Researcher: The target is an HTH lysR-type domain-containing protein from Pseudomonadota: MLDNLRGMAVFASVVGHGSFSGSARELGITTSAVSQQIRSLENELGVVLLHRSTRKLSLTEAGESFYESAKMWSARLSKVESKLINCVMS

The starting nanobody, numbered sequentially along its chain, is: QVQLQESGGGLVQPGGSLRLSCAASGDILSMLITGWYRQAPGHQRELVAVKFNSGTESYTESVKGRFTISRDNARKMVYLQMNSLKPEDTAVYYCNAMILLRVGSSLRVYPYWGQGTQVTVSS

A model of the two together, with the target as the first chain:
């Protein structure tokens, strides 16, 4: 469970920074760890959020809409659970 | 047109049980994340339980061991089994889902909420 929330926070950081390396630097983890967290999230959801074949950040259409939907969803969470998501997305 | 419809709420004595149901209607591809939230008068809406498409579950601390979220993907149903109910569980319960749809040639994810069902646990 905590890993799924972490994956969403990592995904939001990557989208917000526009890069894996920017997110990795902000979160204090490796670029490989960022990629692994996003892959784990995709497995949990059963949907691909990022195009695999690019060096630049490239979201799938599902990835773009998931990002926007997660922001709307996080606005309805309790303060405790939304801190992780909002900290990265704000 | 996607809609979520809850059922199963009602009045129950402390220690009792209820099972909430949530039916998703419309042309949907998948429910990526499903969940139950609740709101008591004068309080913010809080997460109760969430279930990912993978089957991973999580619960707020106050309901762990008493509530179980489940789903039937073939029937597009989400359930909340509520056991050992307490007066503190009294609230309107809302079904929520992040749903994958086909919109034209695109795949899109949208959040949906039900209208809520009242659960009252009276001493």
């Amino acid at each position: 469970m905590l890993d799924n929330l972490r994956g969403m926070a990592v995904f939001a950081s990557v989208v917000g920074h526009g890069s894996f390396s920017g997110s990795a630097r902000e979160l204090g983890i490796t670029t490989s760890a960022v990629s692994q967290q996003i892959r784990s999230l995709e497995n949990e959801l059963g949907v691909v959020l990022l195009h695999r074949s690019t060096r630049k950040l490239s979201l799938t259409e599902a990835g773009e809409s998931f990002y926007e939907s997660a922001k709307m969803w996080s606005a309805r969470l309790s303060k405790v659970e939304s801190k992780l998501i909002n900290c990265v997305m704000s | 047109q996607v809609q979520l419809q809850e059922s199963g709420g009602g009045l129950v004595q402390p220690g009792g049980s209820l099972r909430l149901s949530c039916a998703a209607s419309g042309d949907i591809l998948s429910m990526l994340i499903t969940g139950w939230y609740r709101q008591a008068p004068g309080h913010q809406r809080e997460l109760v339980a969430v279930k990912f498409n993978s089957g991973t579950e999580s619960y707020t601390e106050s309901v762990k061991g008493r509530f179980t979220i489940s789903r039937d993907n073939a029937r597009k149903m989400v359930y909340l089994q509520m056991n050992s109910l307490k007066p503190e569980d009294t609230a309107v319960y809302y079904c929520n889902a992040m749903i994958l749809l086909r919109v034209g040639s695109s795949l899109r994810v949208y959040p949906y909420w039900g209208q809520g069902t009242q659960v009252t646990v009276s001493s």

Modeller: All structures and binding outcomes here are computational predictions, and none has been measured.

Researcher: Is the F52M+T56I variant a stronger or weaker binder than the starting design, our first reference?

Modeller: Weaker, by prediction. In the binder's CDR2, F52 rests against target N4 and L45, while T56 touches N4 and hydrogen-bonds to target E44. Methionine lacks the ring and isoleucine the hydroxyl, so either could matter. The variant has no reliable placement to show which.

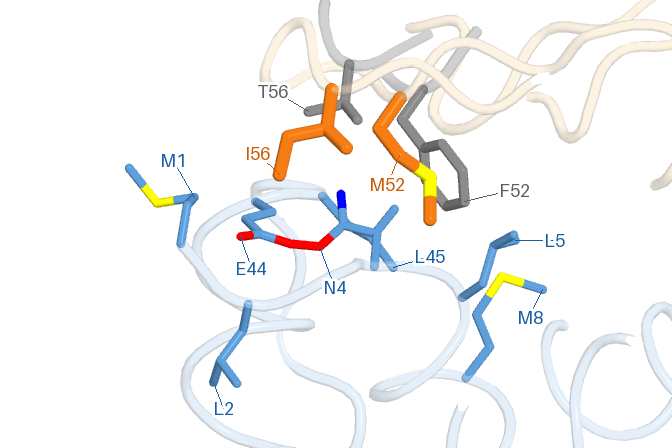
F52M+T56I near target N4, E44 and L45, with old side chains gray, new ones orange and target residues blue. Each close-up shows one of several predicted models, with close polar atoms joined by dashes; a bond that most other predictions lack is treated as absent in the text.

Researcher: Does L32F+S54D leave binding unchanged?

Modeller: No, predicted binding falls sharply, and the pose is uncertain. L32 in CDR1 only grazes target L45 and V47, while S54 in CDR2 hydrogen-bonds to target E44. Aspartate may repel that glutamate, though the bulkier phenylalanine could also contribute.

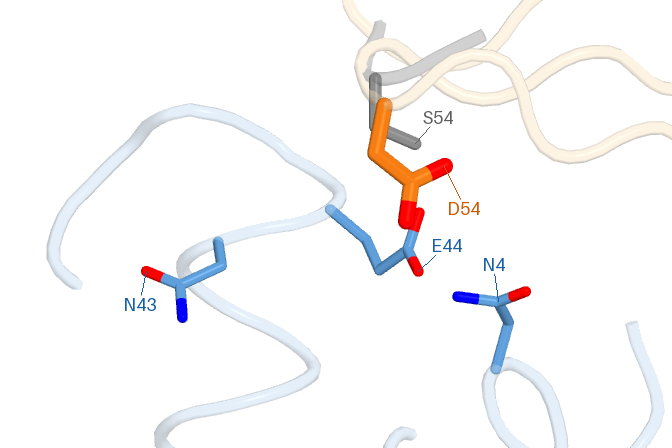
S54D near target N43 and E44, overlaid on the earlier design's pose.

Researcher: Does L32Y+Y110R make a better binder than the reference?

Modeller: No, a far poorer one is predicted, with no dependable pose. Y110 in CDR3 only brushes target S69, and L32 is similarly peripheral. Such light contacts don't explain the loss.

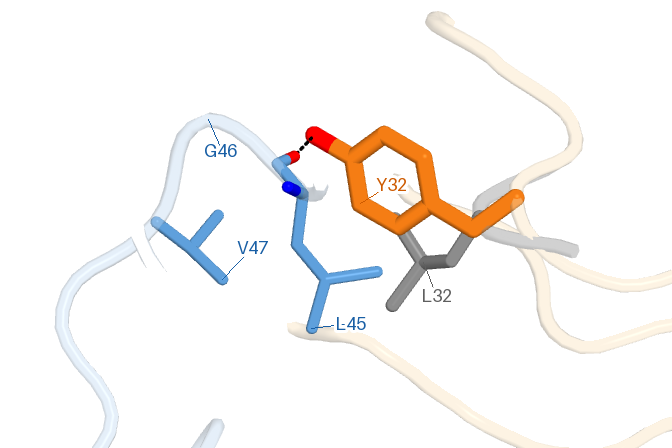
L32Y beside target L45, G46 and V47.

Researcher: Consider F52L+L100I. Does it raise, lower or preserve binding?

Modeller: It lowers predicted binding greatly. Leucine replaces the ring lying against target N4 and L45, while L100 in CDR3 has no consistent target contact to lose. Without a trustworthy pose, I can't blame either change alone.

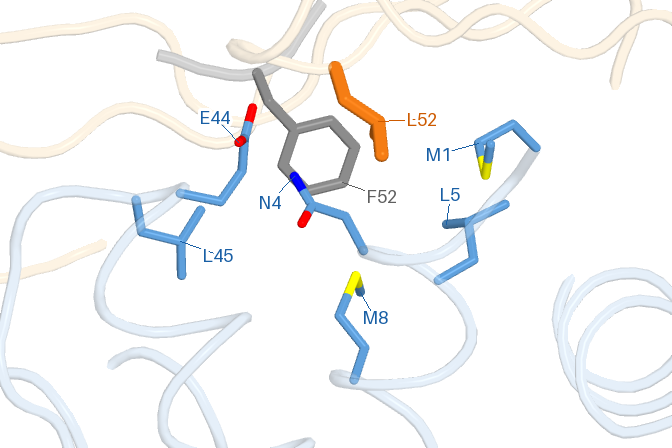
F52L near target N4, M8, E44 and L45.

Researcher: True or false: L32F+F52K would boost affinity.

Modeller: False; predicted affinity drops steeply, and the placement is unresolved. Lysine would put a charge beside the target's nonpolar L45, which is plausibly costly. But this is also another failing variant with an aromatic residue at binder position 32.

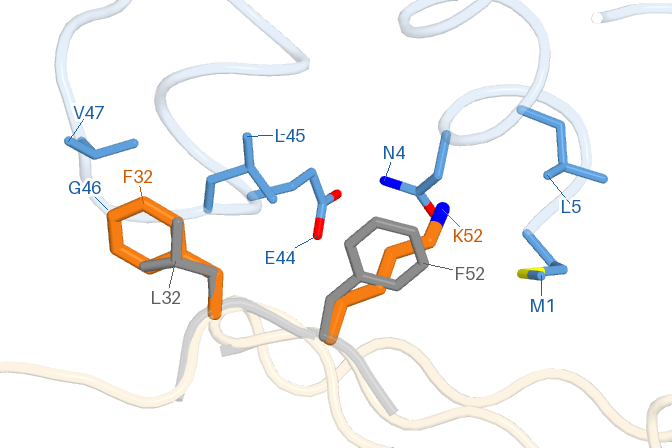
L32F+F52K around target N4, L45 and V47, overlaid on the earlier design's pose.

Researcher: Is S58N stronger or weaker than the reference?

Modeller: Neither; it is predicted to be about on par. Serine and asparagine at this CDR2 position both lie against M1, at the target's N-terminus. One small polar residue apparently serves as well as the other, and the reference keeps serine.

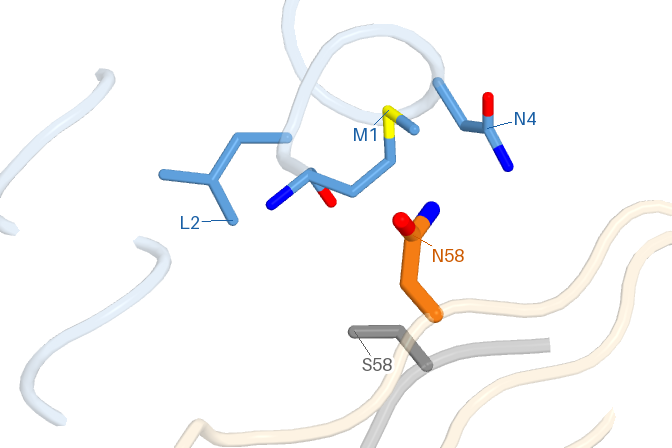
S58N near target M1, L2 and N4.

Researcher: Does N53D+L107F leave binding unchanged?

Modeller: No, computed binding goes far down, with no settled pose. N53 in CDR2 touches target L45 and hydrogen-bonds to its backbone. Aspartate lacks the amide donor and brings negative charge near target E44, a plausible problem. L107 in CDR3 only skims target E61, A62 and S65, but its replacement may contribute too.

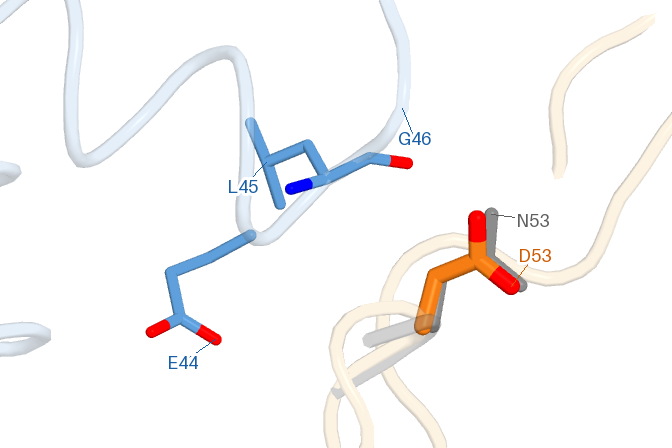
N53D beside target E44, L45 and G46, overlaid on the earlier design's pose.

Researcher: Is the I33L+N53D version the better binder?

Modeller: No, it is predicted to be much poorer and can't be placed reliably. I33 in CDR1 nestles against target L45 and F66, where leucine's different branching might fit less well. N53D failing with another partner strengthens the suspicion that the amide matters.

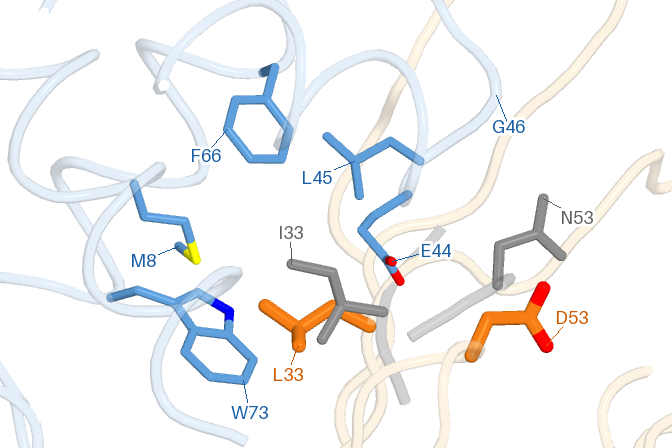
I33L+N53D near target E44, L45 and F66.

Researcher: What does S58Y+V109D do to binding?

Modeller: It lowers it greatly in the prediction, leaving the pose in doubt. V109 in CDR3 sits against target S65 and F66, and its backbone hydrogen-bonds to target S65 and S69. Burying aspartate beside that phenylalanine is probably unfavorable, although tyrosine's bulk near target M1 may also hurt.

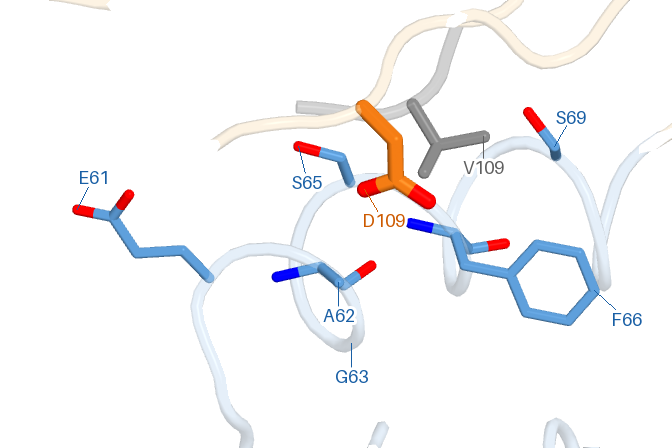
V109D near target S65, F66 and S69.

Researcher: True or false: E57D would boost affinity.

Modeller: False; predicted affinity stays about level. E57 in CDR2 hardly reaches target M1, and the shorter aspartate makes no lasting contact. Little seems to be at stake here, and the change isn't kept.

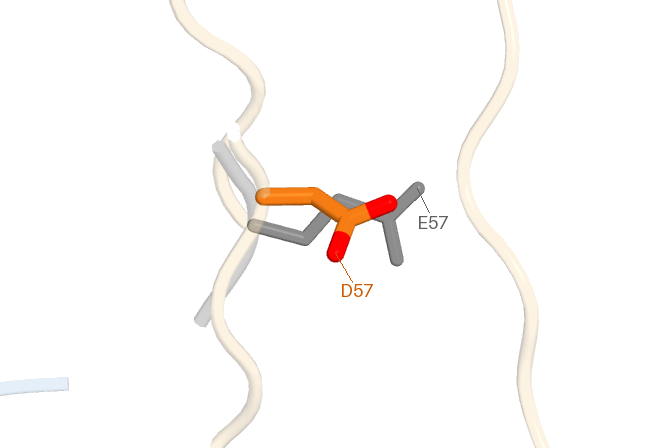
E57D, with no target residue close enough to be drawn.

Researcher: Is I33A+N53V stronger or weaker?

Modeller: Much weaker, as modelled, with no credible pose. Alanine removes most of the side chain that meets target L45 and F66, and valine can't form a side-chain hydrogen bond to L45's backbone. Both plausibly loosen the hold on that leucine.

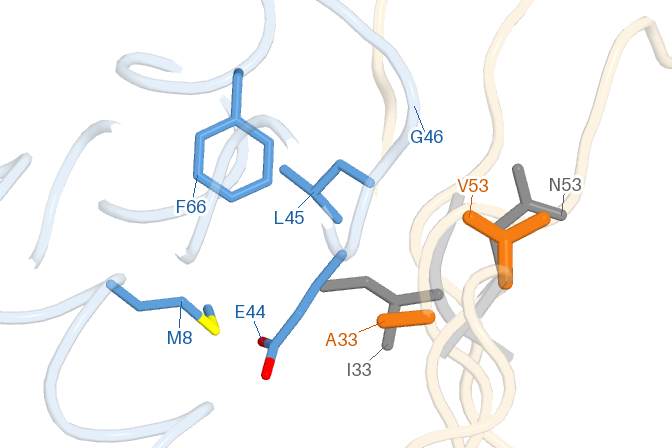
I33A+N53V near target M8, L45 and F66.

Researcher: Does V109A alone leave binding unchanged?

Modeller: No, predicted binding goes down and the placement becomes uncertain. Alanine could still make the same backbone hydrogen bonds, so I infer that valine's nonpolar bulk against target S65 and F66 matters. That also fits the loss with the aspartate-containing variant.

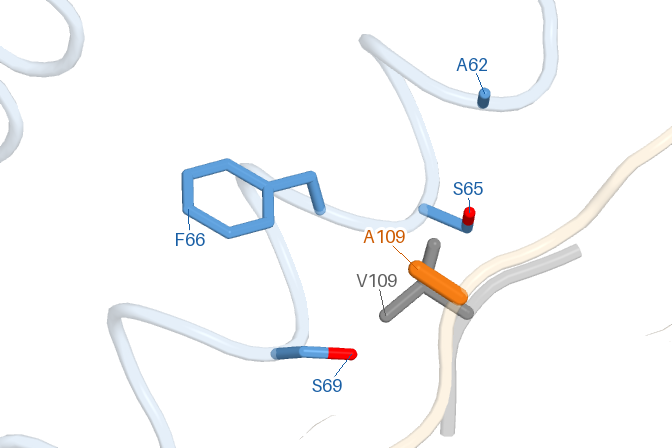
V109A near target A62, S65, F66 and S69.

Researcher: Does L107Y+P111E give a better binder?

Modeller: No, a poorer one is expected, without a clear pose. P111 in CDR3 leans on target S69, and glutamate would add charge and remove proline's restraint on the loop. Tyrosine enlarges the marginal contact residue at 107, and I can't separate their effects.

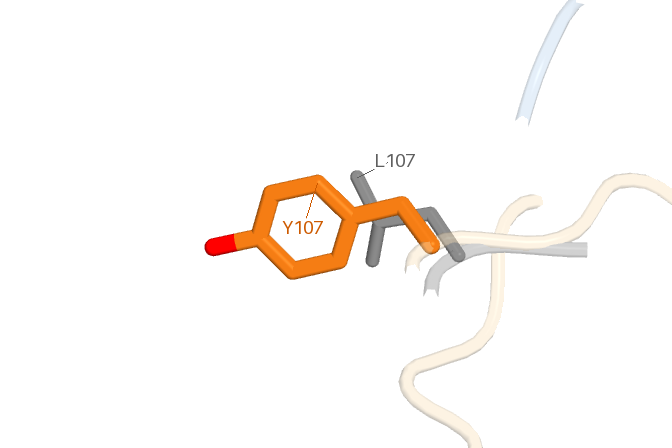
L107Y, with no target residue near enough to be drawn.

Researcher: Consider I33E+L100R. Does it raise, lower or preserve binding?

Modeller: It lowers predicted binding sharply, and no pose is convincing. Glutamate puts a charge where isoleucine meets the target's hydrophobic L45 and F66. That seems the likelier cause, since L100 has no regular contact, but arginine's effect isn't isolated.

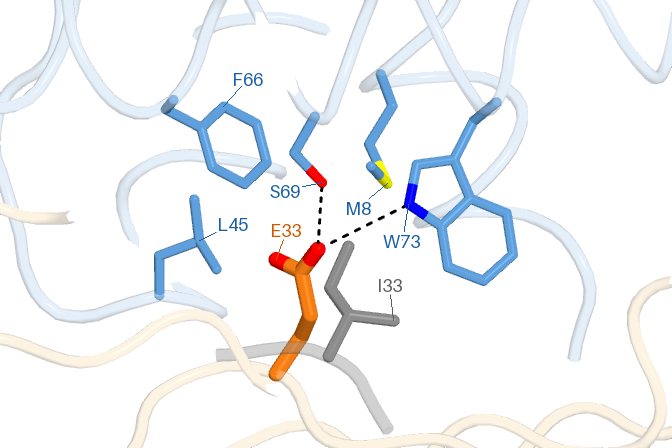
I33E near target M8, L45 and F66.

Researcher: True or false: S58D+L107Q would boost affinity.

Modeller: True, predicted affinity goes up, and this becomes the reference. Binder position 58 shifts from target M1 to L2. Q107 gains a backbone-to-backbone hydrogen bond with target A62, while binder S106 settles against target E61 and binder V109 against A62. Glutamine may help CDR3 seat along that helix, but the changes share the credit.

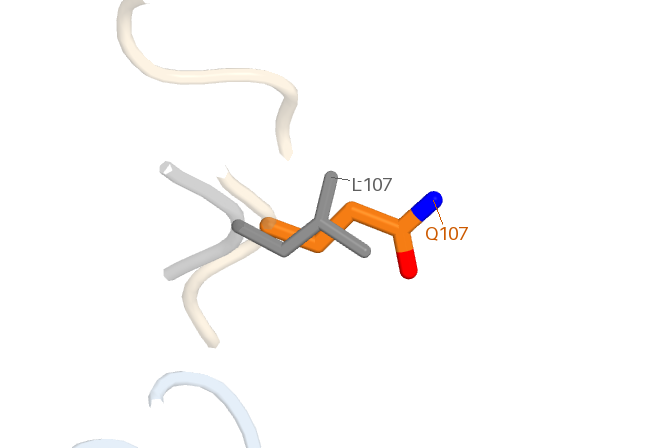
L107Q, with no target residue within drawing range.

Researcher: Is S54K stronger or weaker than this new reference?

Modeller: Stronger, by prediction, so it is carried forward. Lysine loses serine's side-chain hydrogen bond to target E44, but keeps the backbone bond and close contact. Binder L32 now presses against target V47, F52 meets E44, and T56 gains a backbone hydrogen bond to E44. Positive charge probably suits this acidic neighbor, consistent with the S54D variant's loss, though no salt bridge appears.

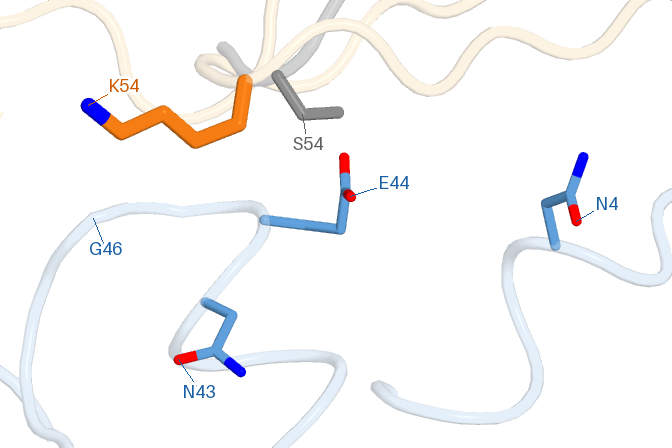
S54K near target N43, E44 and G46.

Researcher: Does F52L+Y59S leave binding unchanged?

Modeller: No, predicted binding goes up, and both changes are kept. F52 in the reference touches target M8, E44 and L45; leucine trades M8 for N4. Y59 in CDR2 has no stable contact, whereas serine grazes target L2. Binder T56 lets go of E44, but binder V50 gains contact with target L2 and L5 and a backbone hydrogen bond to N4.

The smaller side chains may let the target's N-terminal loop nestle closer. F52L also appears in the far weaker F52L+L100I variant, so its value may depend on the surrounding changes.

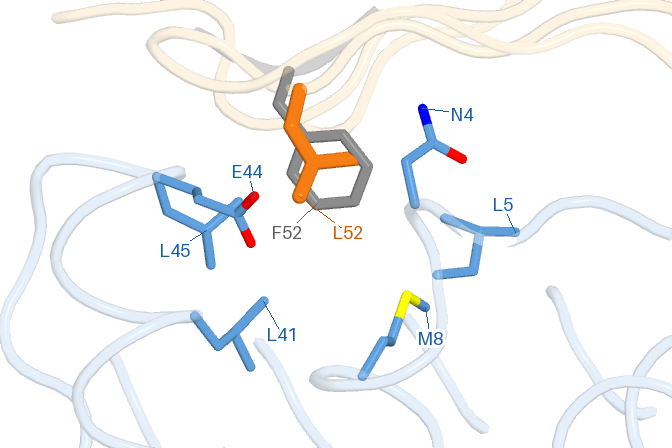
F52L near target N4, M8, E44 and L45.

Researcher: Which design is best overall?

Modeller: The one carrying F52L+S54K+S58D+Y59S+L107Q, predicted to bind far better than the start, with a confidently modelled interface: QVQLQESGGGLVQPGGSLRLSCAASGDILSMLITGWYRQAPGHQRELVAVKLNKGTEDSTESVKGRFTISRDNARKMVYLQMNSLKPEDTAVYYCNAMILLRVGSSQRVYPYWGQGTQVTVSS

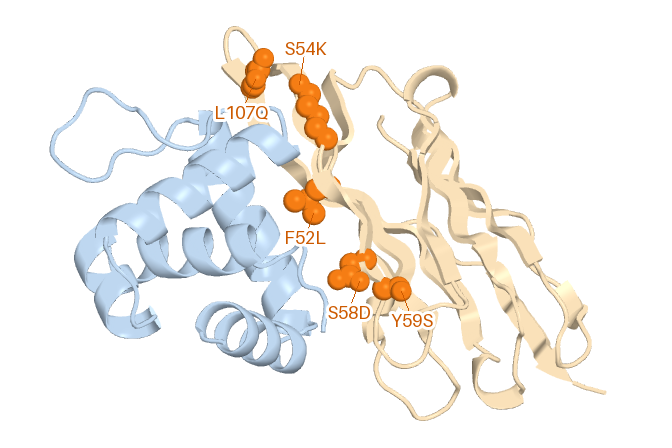
The final complex, with the target pale blue, the binder pale orange and side chains differing from the start as orange spheres.

Researcher: What does this target want from a binder?

Modeller: The predictions favor nonpolar side chains over its hydrophobic patch: binder L32, I33 and L52 around target L45, and I33, M98 and V109 against target F66. Binder Y37 and N96 hydrogen-bond to target W73, though they and M98 are never varied.

Around that core, they favor an amide at binder 53 for the target's L45 backbone, and lysine at 54 beside target E44. Binder V50, T56 and D58 hold the target's N-terminal loop, while S106, Q107 and V109 hydrogen-bond along the helix from target E61 to S69.

They argue against shrinking binder V109. More tentatively, because the evidence comes from paired changes, they disfavor aromatics at binder 32 and 107, replacing I33 or N53, charges against the hydrophobic patch, and acidic side chains next to target E44.